The surface covered by this binder is built mostly from helices, with a short stretch of loop alongside, and it mixes nonpolar side chains with charged ones. It belongs to the molybdate ABC transporter substrate-binding protein from Helicobacter.

Target sequence: MRAFWLFLLCFLVAQAEQIQVASAANLTMALKAIRTRFLLDHPKAQIKLSFGSSGKLYAQITQGAPFDLFISADQERPLKLKEERYTPYEVKVYAKGVLVLWSATREVESLDALKGSFNHLSIANPHLAPYGKASMEVLEKLGLDQQLKSKIVQANSISQANQYVASKGADLGFSALSLMDLKNTQHYLIVPAHLYTPIKQAMVLTNQGGHKKLAKEFESFILSPEGKKILKAYGYLVEGL

Starting design, a 75-residue helical minibinder: SEEAIRRLDQYIEELIEAARNQSPNAKNALRVVIFYAAELLESGKMSPAEGKEKLKALFAKLAEIEEENREREAQ

This is the structural model for those sequences.
């Protein structure tokens, strides 16, 4: 009896503050770096990151998944959560994403690579992933969407689409600059911004996250000068939002 | 460990130099510093207190360099 009460008391006192973050897959590297820097100021905190396509994470939240912060690759889904009353909190644009075309096996000097000889083009699902939607916009603007339809290998997220190219399961692929090895400049091309709708990336606290100080502080840190400097290092555009 | 910390300090110095010179490598140098610092923290080769001190000083220095570069370009 006494040992049980001491065990229960220790458990109640030792609770670490914890949040769960649902993040778009293009942030896999950048957000881990942001978390590393943030946790140095919050050494007892725990921040669990779950990555996936924005559309899939949106659906999980609407189905009751216990996320505290949703970091989307678009504005649409955070705004839709607010419109549908899954959150009363402000939707905050934190970055613009940069689309790339890349290959693990060949140099990519221009979009003419899409007109050359290759077997497979990797694209994230345009209905679930904002980078996939932007990729299809590029193909449509170039008049290549029908010609390449049989060569497209569709992925569930931009990180999976990127991995298909890295593992040589696809010869070319659309990806995010945030996922590129910046030393490998000959193997990726920054897609001209006028070829797609700007990838305005936004985040929102969920109902439960808005009651957690740690979630609000982490959201604020992403928007801080240090958070923005890390995002810029991963190729995000953070000025003039 | 002392050797691991010296290597981190070397990466930090390379980053500061790249930033002062407005080198295109500065972004990659920042990635290297953060990634290596994360490895040292996770392995226990660097304490959280030491990591905090080094990274806060680094980001303050980078902000100073960015302001200096902005002032030069405005002239």
């Amino acid at each position: 009896m006494r040992a049980f009460w001491l065990f229960l008391l220790c458990f109640l006192v030792a609770q670490a503050e914890q949040i769960q973050v649902a993040s778009a897959a293009n942030l896999t590297m950048a957000l881990k770096a942001i978390r590393t820097r943030f946790l140095l100021d919050h050494p007892k905190a725990q921040i669990k990151l779950s990555f996936g396509s924005s559309g899939k994470l949106y659906a999980q939240i609407t189905q009751g998944a216990p996320f505290d912060l949703f970091i989307s690759a678009d504005q649409e889904r955070p705004l839709k959560l607010k419109e549908e009353r899954y959150t009363p909190y402000e939707v905050k644009v934190y970055a613009k994403g940069v689309l790339v075309l890349w290959s693990a096996t060949r140099e990519v000097e221009s979009l003419d690579a899409l007109k050359g000889s290759f077997n497979h083009l990797s694209i994230a699902n345009p209905h679930l992933a904002p980078y996939g939607k932007a990729s299809m916009e590029v193909l449509e603007k170039l008049g290549l969407d029908q010609q390449l339809k049989s060569k497209i290998v569709q992925a569930n997220s931009i990180s999976q689409a990127n991995q298909y190219v890295a593992s040589k399961g696809a010869d070319l692929g659309f990806s995010a600059l945030s996922l590129m090895d910046l030393k490998n400049t000959q193997h990726y091309l920054i897609v001209p911004a006028h070829l797609y709708t700007p990838i305005k990336q936004a985040m929102v606290l969920t109902n439960q996250g808005g009651h957690k100080k740690l979630a609000k502080e982490f959201e604020s840190f992403i928007l801080s000068p240090e958070g923005k400097k890390i995002l810029k290092a991963y190729g995000y555009l953070v000025e003039g939002l | 460990s002392e050797e691991a910390i010296r290597r981190l300090d070397q990466y930090i110095e390379e980053l500061i130099e790249a930033a002062r010179n407005q080198s295109p490598n500065a972004k990659n140098a920042l990635r290297v510093v953060i990634f290596y610092a994360a490895e040292l923290l996770e392995s226990g080769k660097m304490s959280p207190a030491e990591g905090k001190e080094k990274l806060k000083a680094l980001f303050a220095k980078l902000a100073e360099i960015e302001e200096e570069n902005r002032e030069r370009e405005a002239q």

All structures and outcomes here are computed predictions, and none has been measured. Each variant was made from, and compared with, the best design so far, called the reference.

The first variant carried R31A in the binder's second helix. The starting design could not be placed reliably on the target, so R31 had no assignable partners. With alanine there, engagement was predicted to be impaired. The variant's placement was also uncertain, leaving no contacts to explain why.

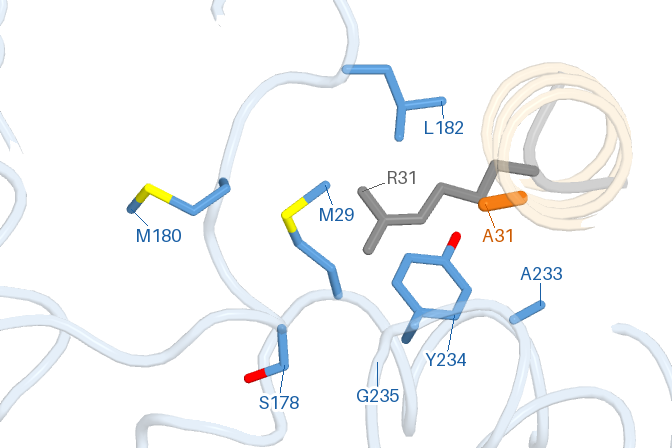
R31A near target M180, L182, A233 and Y234, with the old side chain gray, the new one orange and target residues blue. These views use one predicted model apiece and draw its polar contacts as dashes; a bond that most other predictions lack is treated as absent in the text.

I34L changed another second-helix residue with no defined partners, and it pushed predicted binding upward. The binder now took a definite position, with L34 against target A33 and I230. Leucine branches farther from the backbone than isoleucine, which may suit both the helix and this nonpolar patch. This variant became the reference.

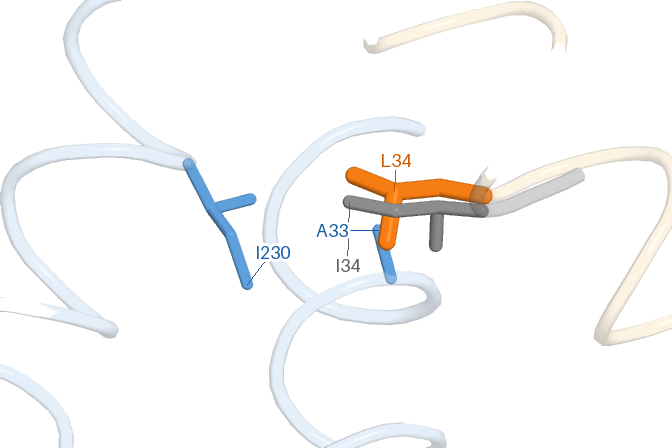
I34L beside target A33 and I230.

R31A was then tried on this background, where R31 hydrogen-bonded to the backbone of target M180, A233 and Y234 and leaned on L182 and Y234. The swap impaired modelled binding. The binder no longer had a dependable position, suggesting that the arginine helped anchor it at this stage.

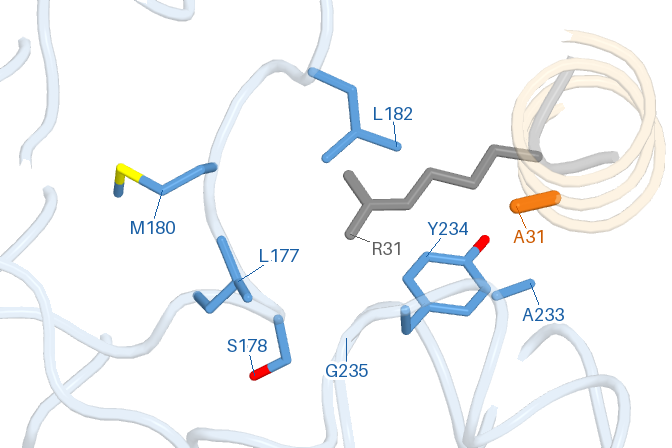
R31A among target M180, L182, A233 and Y234.

L55R, in the third helix, replaced a leucine resting on target R37 and L40. The variant was predicted to underperform the reference by a wide margin, and it could not be placed with confidence. Arginine probably spoiled a nonpolar contact while bringing positive charge up to target R37.

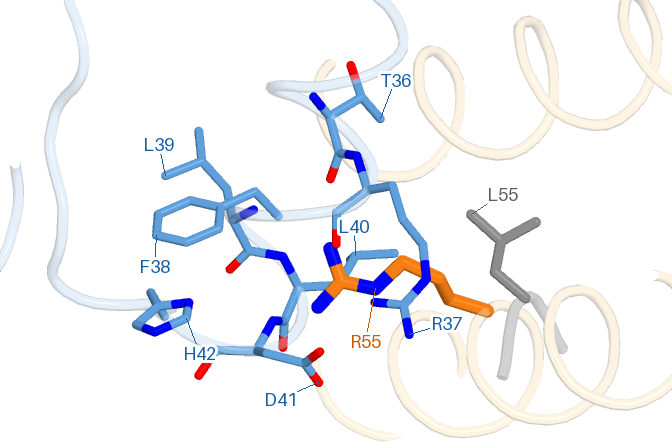
L55R laid onto the earlier design's pose, near target R37, L40 and D41.

Next came K27D, at a second-helix lysine that touched target A233. It appeared to enhance modelled binding greatly. D27 kept that contact and formed a salt bridge with target K232, so a likely repulsion between lysines had become an attraction. K27D joined I34L in the reference.

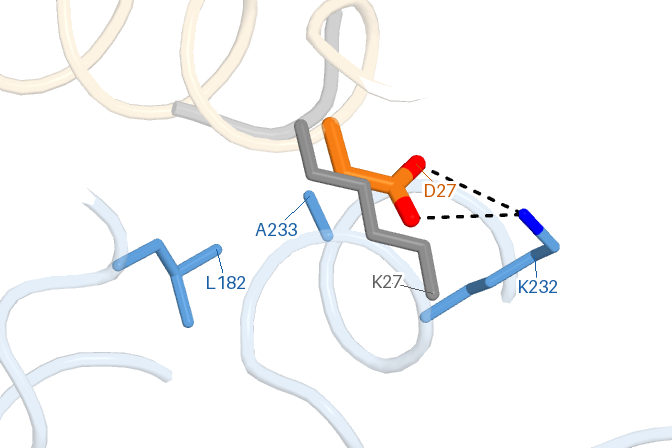
K27D with target L182, K232 and A233.

F35D+K56D altered the second and third helices together. F35 had no consistent partner, while K56 formed a salt bridge with target D41. Carrying both mutations, the design was predicted to be a much stronger binder. D35 hydrogen-bonded to target Y234, and D56 paired with target R37, despite lying near the like-charged D41. Binder L34 lost touch with target A33, as did binder A38 with target T36. The new polar contacts plausibly outweighed these costs, though neither mutation can be credited alone. Both were carried forward.

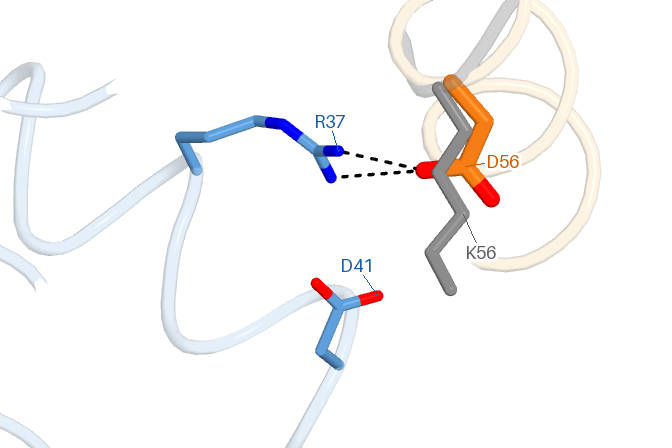
K56D with target R37 and D41.

In the updated reference, R31 hydrogen-bonded to the backbone of target M180 and lay against L182 and Y234, while third-helix F59 nestled among target R37, E226, K229 and I230. When the binder took on R31A+F59E, its expected engagement fell. A31 touched target A233 and Y234, with a backbone hydrogen bond to the latter. E59 made a salt bridge with target R37 but sat near the negative E226, and binder L62 left target K229. Losing the phenyl ring may have been the cost, although this pair could not separate the mutations.

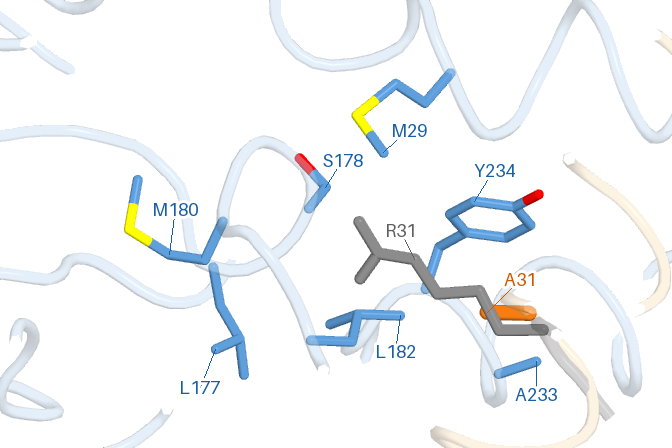
R31A, from R31A+F59E, near target M180, L182, A233 and Y234.

P48L+F59R replaced the same phenylalanine along with a third-helix proline that only grazed target L40. Together they drove predicted binding sharply downward. L48 merely brushed target L40 and P43. R59 paired with target E226 but lay close to the positive R37, and binder L62 again lost target K229. With both charges flanking position 59, a charged side chain of either sign probably meets some repulsion.

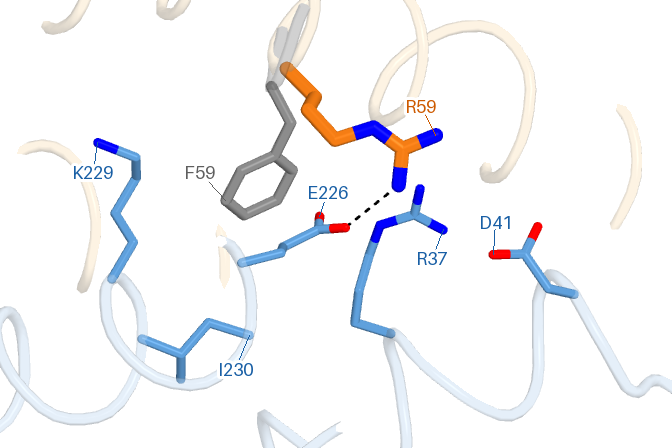
F59R among target R37, E226, K229 and I230.

F59Y added just a hydroxyl to the ring lying among target R37, E226, K229 and I230. Swapped into the reference, it weakened computed binding. Y59 kept the charged neighbours but lost target I230, suggesting that the polar hydroxyl kept the ring from settling against that nonpolar residue.

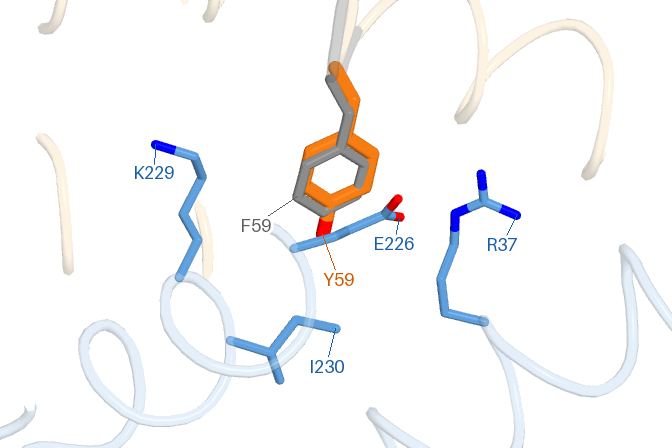
F59Y with target R37, E226, K229 and I230.

F59I exchanged that same well-surrounded ring for a smaller, branched side chain. In the predictions, this variant fell far short of the reference. I59 reached only target E226, and binder L62 came away from target K229. Being hydrophobic was apparently not enough without phenylalanine's reach and flat shape.

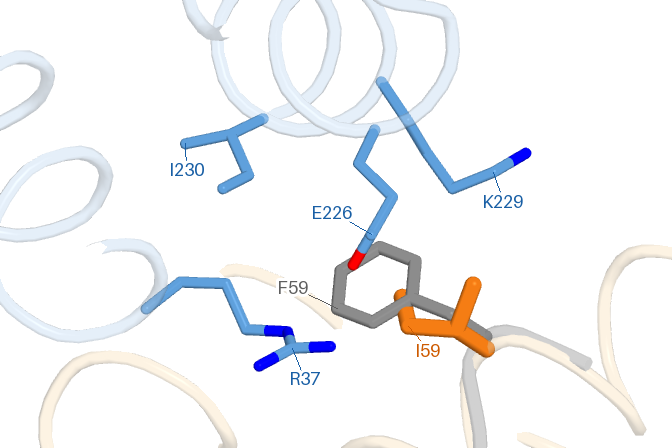
F59I with target R37, E226, K229 and I230.

R31A was next modelled alone in this reference, removing the side chain that met target M180, L182 and Y234. It appeared to leave predicted binding about the same. A31 lay against target A233 and Y234, and binder D35 also settled against that tyrosine. The interface had probably become less dependent on the arginine since gaining its aspartates. This also points to F59E as the liability in R31A+F59E.

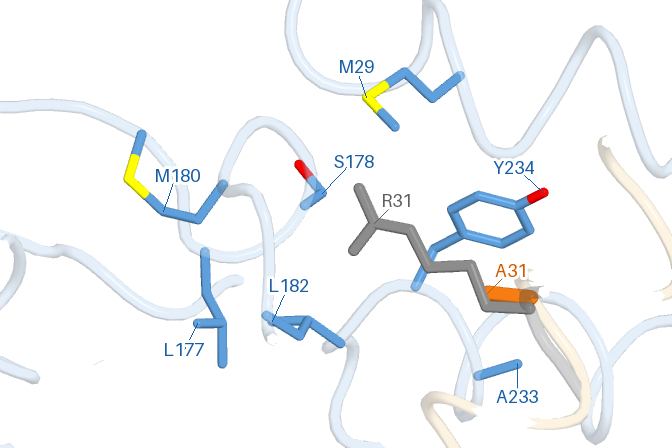
R31A near target M180, L182, A233 and Y234.

R31V+D35P replaced that arginine and the aspartate hydrogen-bonded to target Y234. Carrying both, the binder was expected to bind much like the reference. V31 rested on target A233 and Y234, while P35 only skimmed Y234. Binder L34 and A38 regained target A33 and T36, respectively, and binder D27 lost its packing against target K232. Nonpolar contacts may have offset the missing hydrogen bonds. The reference stayed as it was.

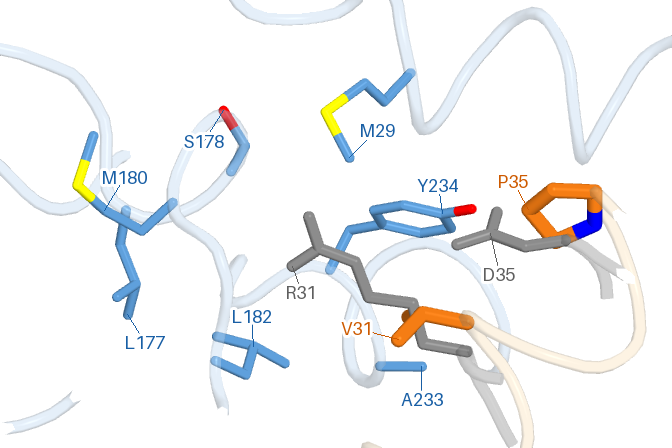
R31V+D35P near target M180, L182, A233 and Y234.

L30W enlarged a second-helix leucine that sat against target K229 and A233. With tryptophan there, engagement was predicted to be severely impaired. W30 kept the same partners, and binder R31 even gained hydrogen bonds to the target backbone, but binder D27 and L62 lost their packing against target K232 and K229. The bulky ring may have shifted the binder, though the contacts explain the size of the drop poorly.

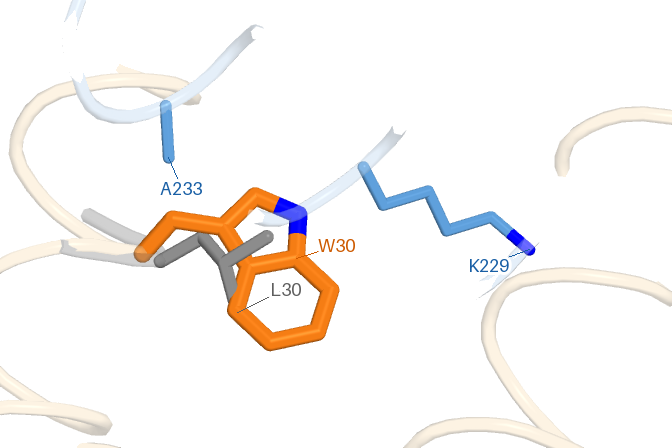
L30W beside target K229 and A233.

D27W removed the aspartate that touched target A233 and paired with K232. It moved predicted binding essentially nowhere and was not kept. W27 spread across target K229, K232 and A233, while binder L62 lost K229. Broader packing may have stood in for the salt bridge, or much of the benefit of K27D may have come from removing the lysine.

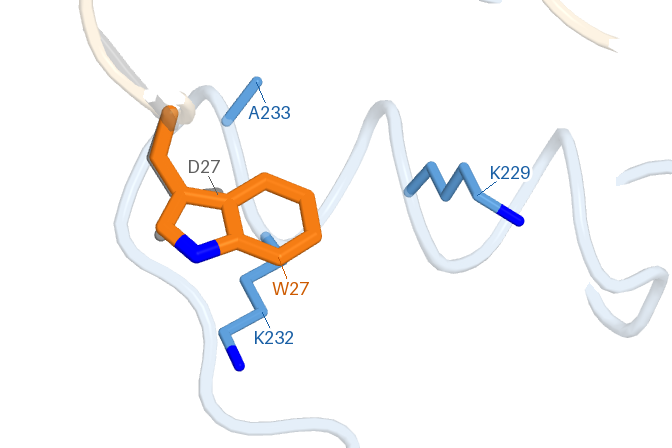
D27W with target K229, K232 and A233.

P48A changed the proline that lightly touched target L40. Placed in the reference, it did not appreciably alter computed binding, and it was not carried forward. A48 made the same glancing contact, as might be expected at the edge of an interface.

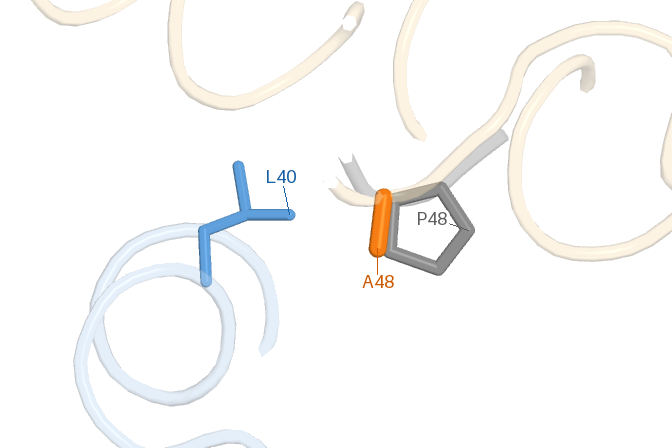
P48A beside target L40.

I16L+R31A changed a first-helix isoleucine with no lasting target contact, together with the arginine beside target M180, L182 and Y234. The variant was predicted to perform like the reference. L16 found no steady partner either, A31 touched target A233 and Y234, and binder D35 leaned on that tyrosine, just as with R31A alone.

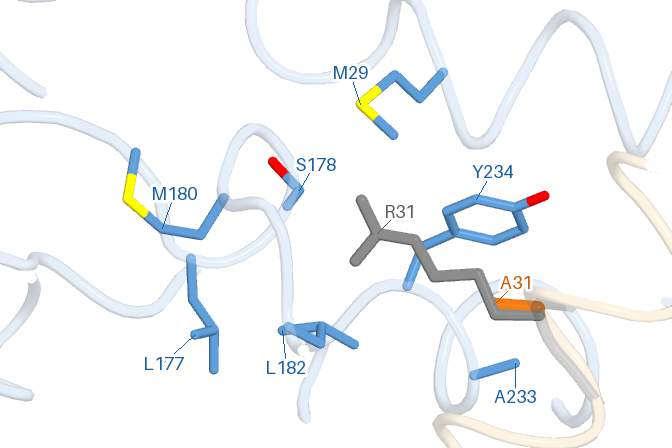
R31A, from I16L+R31A, near target M180, L182, A233 and Y234.

The best design overall was K27D+I34L+F35D+K56D, which ranked far above the start and had a confidently predicted interface.

Its sequence: SEEAIRRLDQYIEELIEAARNQSPNADNALRVVLDYAAELLESGKMSPAEGKEKLDALFAKLAEIEEENREREAQ

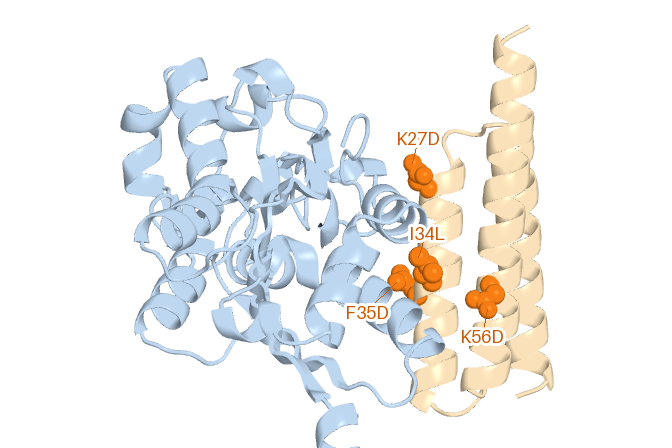
The whole final complex, with the target pale blue, the binder pale orange and side chains that differ from the start as orange spheres.

Against this target, the predictions favor closely fitted nonpolar side chains on the binder's second and third helices: L30 against target K229 and A233, L34 against I230, L55 against R37 and L40, and F59 reaching I230 among charged neighbours. Around them, they favor aspartate at binder position 27, facing target K232, although tryptophan served about as well. They also favor aspartates at 35 and 56, introduced together and facing target Y234 and R37.

Arginine at binder position 31 mattered in the earlier designs, but alanine sufficed once the aspartates were present, and position 48 also accepted alanine. The predictions argue against positive charge at binder positions 27 and 55, tryptophan's bulk at 30, and a charged, hydroxylated or smaller branched replacement for phenylalanine at 59.